Side-chain edits in a minibinder against a Nudix hydrolase domain-containing protein

The site on the Nudix hydrolase domain-containing protein from unclassified Candidatus Dependentiae posed a problem of mixed chemistry. Its strands presented aromatic and aliphatic side chains, while the neighbouring loops and helices added amides, charges and backbone groups that need water or a polar partner. Structures and binding effects here were all predicted by a model, and experiments might show something different.

Target sequence: MPNLPDKNCRIGVYGVLIKDNRILMVKTQSGDRLVYNFPGGGIEPNESLEDSLVRECQEEIGAIVTVEKLIFFSQKLYTHSNFPGICSFYIYYEINCNGPIDAAKQGAKWFDLNALPLDQMLDADLEFVQFLKQKSTNSSHY

Starting binder sequence: SEEEQAEFNRKSIKLAKKLIEFLPGADEDELKSIEIKLRNATTEEEIKEVFLDIVKLMLELMRKQ

Predicted complex (target, then binder):
């Protein structure tokens, strides 16, 4: 049998759409919790990171996006509580969308960057938004 | 800050080394190239490039089966 490199490691790729100091998030079921994260999902071996993200955004928010620069990636591996043999990490790309967004598809909602739903977010996404806040705060103060 | 950037870089390098362990079928020359680039990376952009190189190699291995 081939030994596939990602059998015990899942890579997630997510799109970060920020407009007017607000960030677009979607509702996602994580175990028994309903949380907010970002449009995106697990990478398929037959897709590039960018193609996967473009496909996920069309599926989840009905948006045709352009994938810009890599902003952040997880600084540690996360373990799934129900699948202890699976670790995961997450990649966050800036995206742009000039067309319509279908918020009803995935409960998409714009959140003010200063009022994020922190108690409804997964640890990996909390790591990312902490990084994002630090970059923005440093810029604003200097 | 430069201290925040250095900590980001150290954590990123630590994760990259763990990810390389998921590449048991990878070509040894490509692995050596990635490890050299990782040791020489000093900026956030250089580290992001190495990280993406690792992910690209992971995907290529999966496609080849």

The 65-residue binder met the target through helices 1 and 3. Each mutant was made from, and compared with, the baseline, meaning the best design up to that point.

Phe8Asn, in binder helix 1, reduced predicted binding. The phenylalanine had rested against target Phe72, Gln75 and Phe131, and the mutant could not be placed reliably on the target. A small amide cannot reproduce that aromatic packing, on which the starting design appeared to depend.

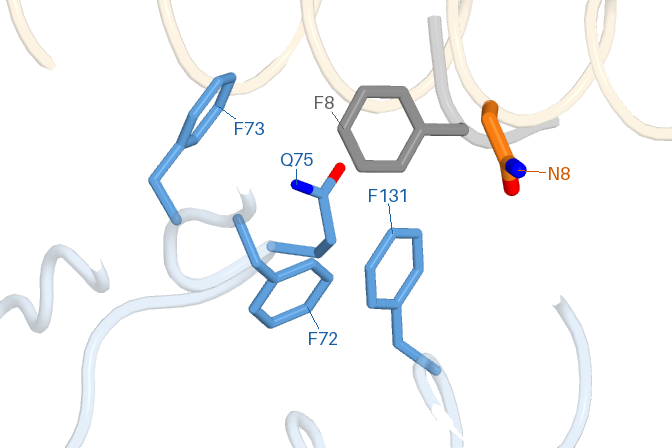
Phe8Asn beside target Phe72, Phe73, Gln75 and Phe131, with the old side chain in gray, the new one in orange and target residues in blue. Only one of the repeated predictions is pictured each time, with dashes for its possible hydrogen bonds; some don't hold up in repeat predictions, and the text doesn't count them.

With Leu59Arg, in helix 3, the modelled interaction got weaker. Leucine had made a nonpolar contact with target Ile43, whereas the arginine mutant had no well-defined binding position. A long, charged side chain was probably a poor partner for the isoleucine.

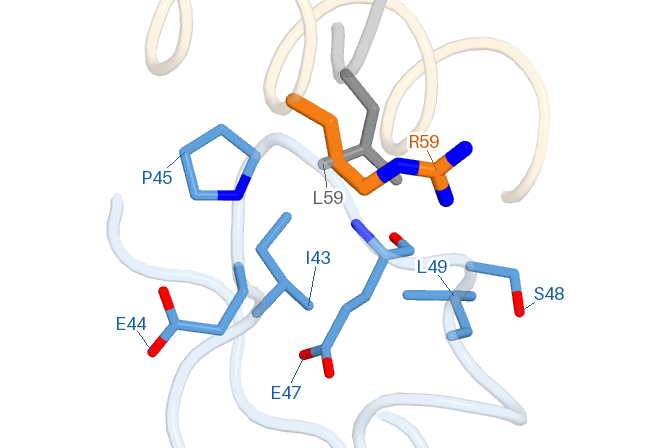
Leu59Arg with target Ile43, Pro45, Glu47 and Leu49.

The mutant combining Glu4Tyr, Leu15Arg and Arg63Gln was predicted to bind far worse. In the baseline, binder Glu4 hydrogen-bonded to target Asn138, and binder Leu15 lay along the target loop from Gln75 to Leu77. Binder Arg63 touched target Pro45 and Asn46 and hydrogen-bonded to the proline's backbone. No dependable complex emerged, and the loss could not be assigned to any one edit.

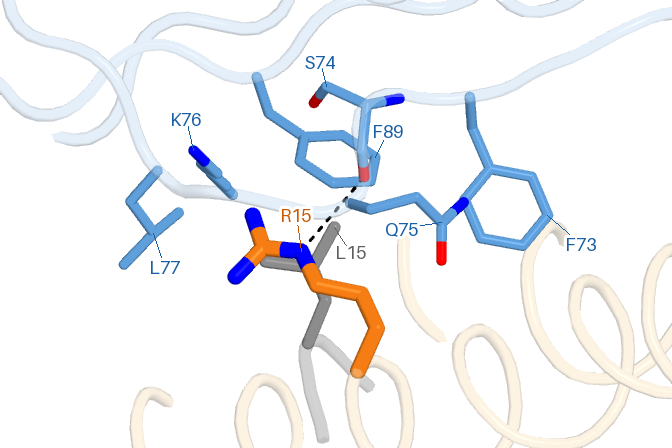
Leu15Arg with target Phe73, Gln75, Lys76, Leu77 and Phe89.

Phe8Val was inferior to the baseline by the score. Valine kept the position nonpolar, but was presumably too short to span target Phe72, Gln75 and Phe131 as the ring had. Its own contacts were uncertain, and hydrophobicity alone seemed insufficient in this background.

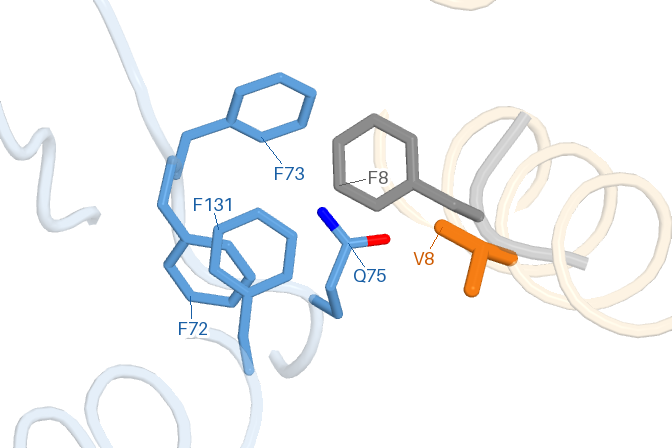
Phe8Val with target Phe72, Phe73, Gln75 and Phe131.

Predicted binding was much weaker after Phe51Trp, in helix 3. The original ring sat against target Phe73, Phe89 and Ile91, all on strands, and the mutant found no convincing fit. Since tryptophan is also aromatic, the likely difficulty was the size or shape of its fused rings.

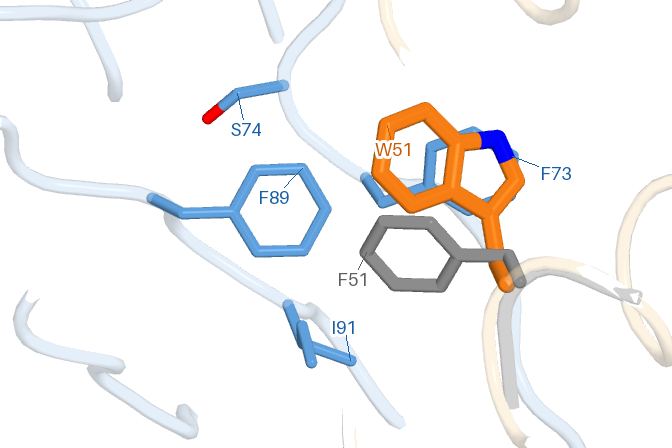
Phe51Trp with target Phe73, Ser74, Phe89 and Ile91.

Together, Ser12Val, Phe51Ala and Met62Gln greatly reduced predicted binding. Binder Ser12 had touched target Phe73 and formed hydrogen bonds with target Gln75, while binder Met62 had met target Pro5 and Pro45. The edits removed a hydroxyl, deleted the ring facing the strands and put an amide in place of a nonpolar group. Any of these could have mattered, and the bound arrangement was unresolved.

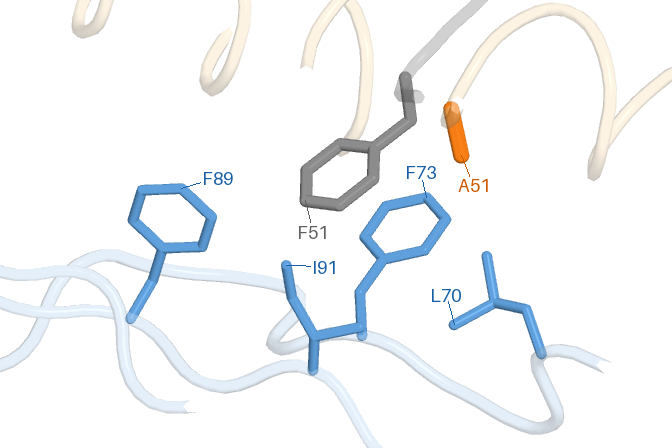
Phe51Ala, overlaid on the baseline's pose, with target Leu70, Phe73, Phe89 and Ile91.

Ser12Gly, Leu15Glu and Phe22Lys, all in helix 1, made the modelled interaction far weaker. Binder Phe22 had contacted target Asn8, Cys9 and Cys87, and the other two positions had both engaged target Gln75. Glycine lacks a hydroxyl and tends to loosen helices, and the remaining edits charged two nonpolar contact positions. Without a trustworthy structure, these stayed possible causes only.

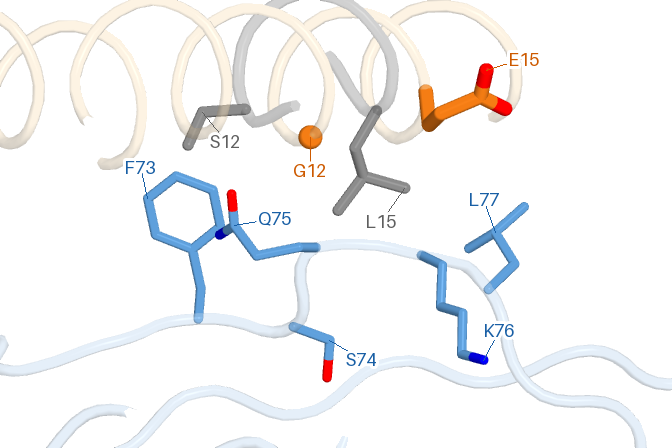
Leu15Glu and Ser12Gly, overlaid on the baseline's pose, with target Phe73 through Leu77.

The Phe8Glu mutant was predicted to bind much worse. Its position on the target was uncertain, but a carboxylate replacing the ring beside target Phe72 and Phe131 would be costly to shield from water. That might explain why it fared worse than neutral asparagine or valine.

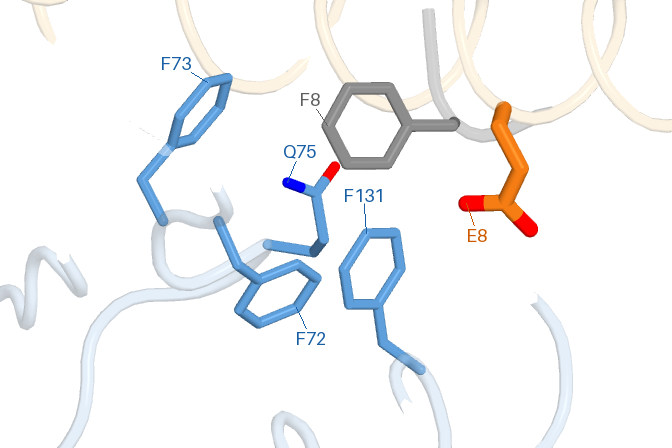
Phe8Glu with target Phe72, Phe73, Gln75 and Phe131.

Ser1Val, at the binder's amino terminus, weakened predicted binding. The serine had only grazed target Asn138, yet the mutant gave no reliable complex. The contacts did not explain this result.

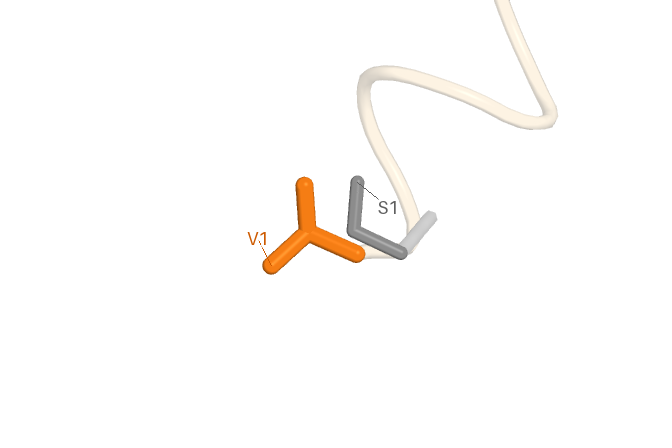
Ser1Val, with no target residue near enough to be drawn.

Leu52Ile, in helix 3, was inferior by the score. The leucine had leaned on target Leu70, and the isoleucine's contacts could not be established. Because the two are isomers, the result suggested that branching next to the backbone suited either this contact or the helix less well. The starting design remained the baseline.

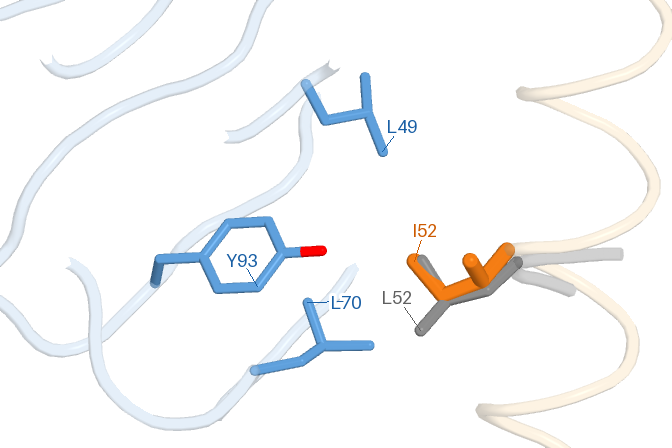
Leu52Ile with target Leu49, Leu70 and Tyr93.

Ala16Leu, in helix 1, greatly improved predicted binding. Alanine had made no consistent contact, whereas leucine reached target Phe73, and binder Phe51 gained a contact with target Leu70. The longer side chain probably filled unused space beside a ring already touched by both binder helices, burying more nonpolar surface. This mutant became the baseline.

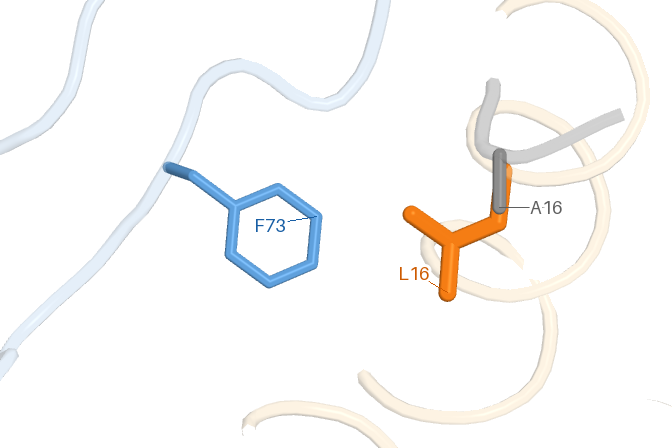
Ala16Leu with target Phe73.

On that baseline, Leu59Ile was predicted to bind worse. Isoleucine preserved the contact with target Ile43, but binder Leu15 lost target Lys76 and binder Val55 lost target Phe89. The altered branching may have shifted how the binder sat, affecting packing well beyond the edited residue.

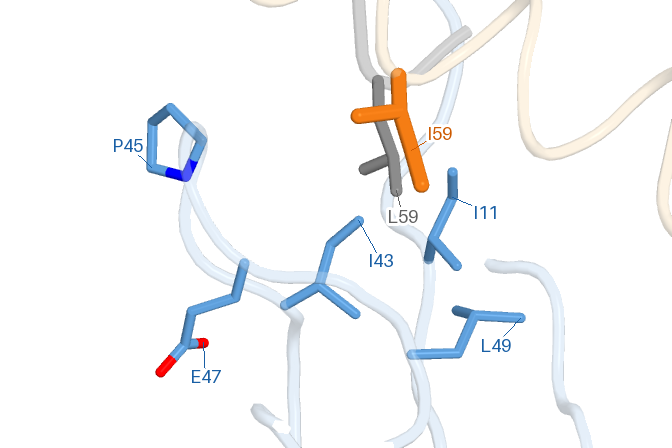
Leu59Ile with target Ile11, Ile43, Pro45, Glu47 and Leu49.

Predicted binding was sharply reduced by the combination of Ser12Val, Phe22Lys and Met58Leu. In the baseline, binder Phe22 lay against target Lys7, Cys9 and Leu77, and binder Met58 against target Cys9, Ile11 and Phe89. The mutant could not be positioned with confidence. Loss of the serine hydroxyl, a new positive charge near target Lys7 and leucine's shorter reach were all plausible causes, though none was tested alone.

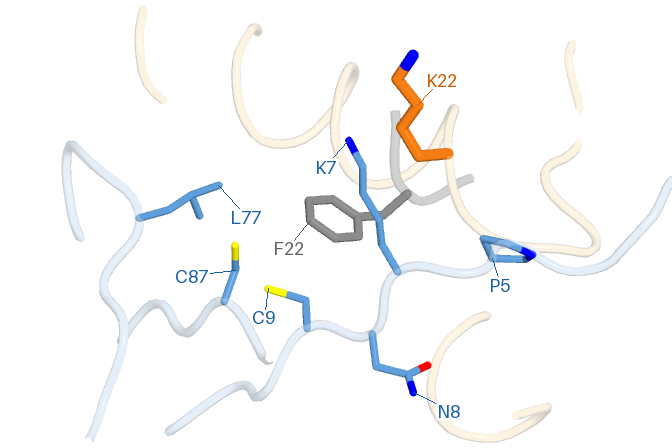
Phe22Lys, overlaid on the baseline's pose, with target Lys7, Asn8, Cys9, Leu77 and Cys87.

With Glu4Asp, the modelled interaction got weaker. Glutamate had rested on target Gln134 and hydrogen-bonded to target Asn138. Aspartate lost that bond and only brushed the glutamine, while binder Phe51 lost its contact with target Leu70. As the charge was the same, side-chain length appeared to matter for reaching this target helix.

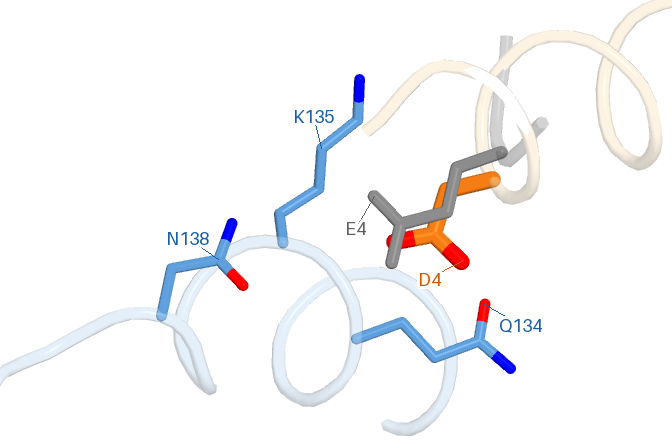
Glu4Asp with target Gln134, Lys135 and Asn138.

Leu15Phe made predicted binding stronger. Phenylalanine kept the leucine's contacts with target Phe73, Gln75, Lys76 and Leu77, and added target Ser74 and Phe89. Its broad ring seemed better able to bridge the loop and the aromatic residues of the strands. The edit joined Ala16Leu in the baseline.

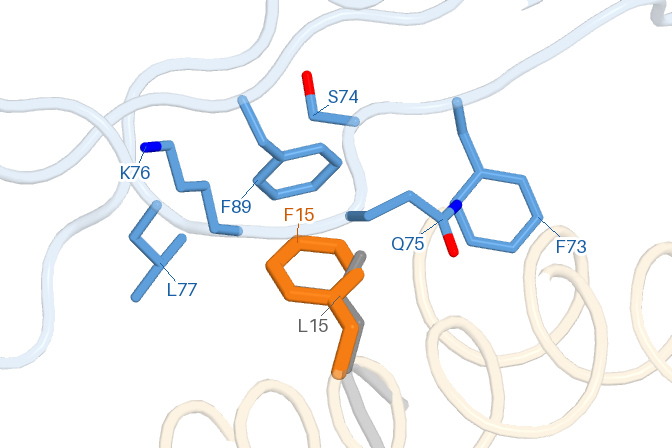
Leu15Phe with target Phe73 through Leu77 and Phe89.

The mutant carrying Lys11Pro, Lys18Gly and Phe51Leu was inferior by the score. Proline still touched target Gln75, and leucine still met target Phe73, Phe89 and Ile91, but glycine gave up target Leu77 for a marginal contact with target Met1. Elsewhere, binder Phe8 exchanged target Gln75 and Phe131 for Phe73, and binder Glu4 and Lys48 gained packing against target Asn138 and Ile71, respectively. Proline and glycine may have disturbed helix 1, although the missing ring at position 51 could also have contributed.

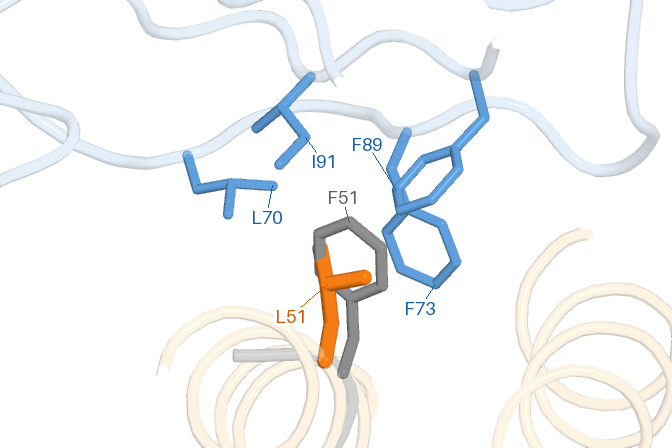
Phe51Leu with target Leu70, Phe73, Phe89 and Ile91.

Made together, Phe8Asn, Lys18Ile and Pro24Lys improved predicted binding and were retained. Binder Asn8 replaced the ring's contacts with a hydrogen bond to target Gln134, and binder Gln5 gained one to target Lys135. Binder Ile18 only skimmed target Leu77, against which the lysine had packed, and loop position 24 made no lasting contact before or after. Phe8Asn alone had been unfavorable in the starting design. Possibly the added packing from binder Phe15 and Leu16 now held helix 1 well enough for a polar alternative to work, but the two accompanying edits could equally have supplied the gain.

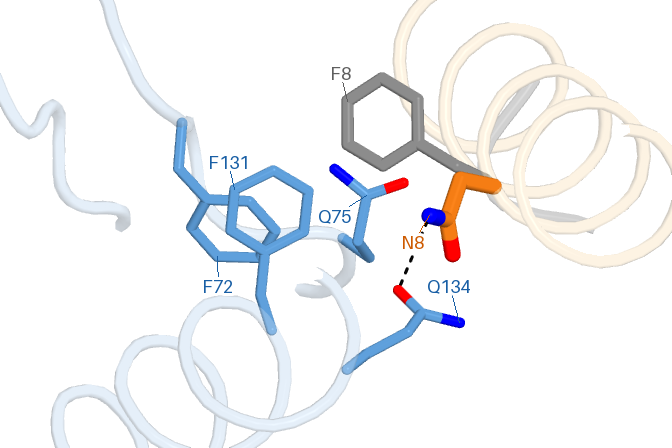
Phe8Asn with target Phe72, Gln75, Phe131 and Gln134.

This last mutant was the best design overall and was predicted to bind far better than the starting design, with a confidently modelled interface. It carried Phe8Asn, Leu15Phe, Ala16Leu, Lys18Ile and Pro24Lys.

Final binder sequence: SEEEQAENNRKSIKFLKILIEFLKGADEDELKSIEIKLRNATTEEEIKEVFLDIVKLMLELMRKQ

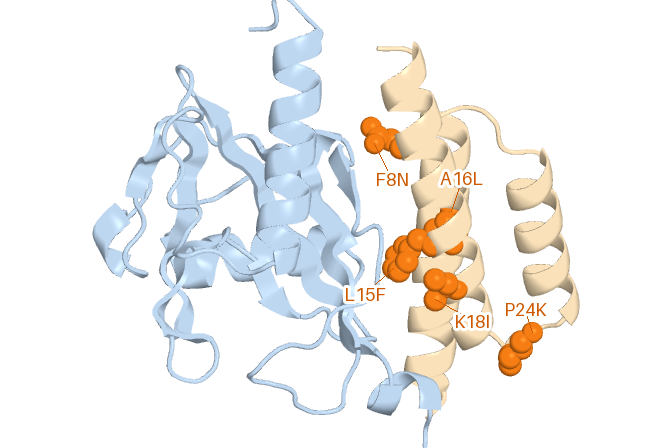
The whole final complex, with the target in pale blue, the binder in pale orange and side chains that differ from the start as orange spheres.

Overall, the predictions favored a binder that covered target Phe73, Phe89 and Ile91 with closely fitted nonpolar side chains. The clearest evidence was for leucine at binder position 16 and phenylalanine at 15, each beneficial as a single edit, and for phenylalanine over tryptophan at 51. Binder Leu19, Val55 and Met58 extended this surface, and leucine was preferred to isoleucine at 52 and 59. Around it, the favored design kept a glutamate at 4 long enough to reach target Asn138. It also kept the ring of binder Phe22 and hydrogen bonds from binder Ser12, Lys48 and Arg63, although their separate contributions were not tested.

Binder position 8 depended on context: phenylalanine was preferred at the start, and asparagine was accepted only alongside other edits. The predictions argued against glutamate at 8, arginine at 59 and extra bulk at 51. Less directly, through combined edits, they also disfavored charges at 15 and 22, replacement of the serine at 12, and proline or glycine within helix 1.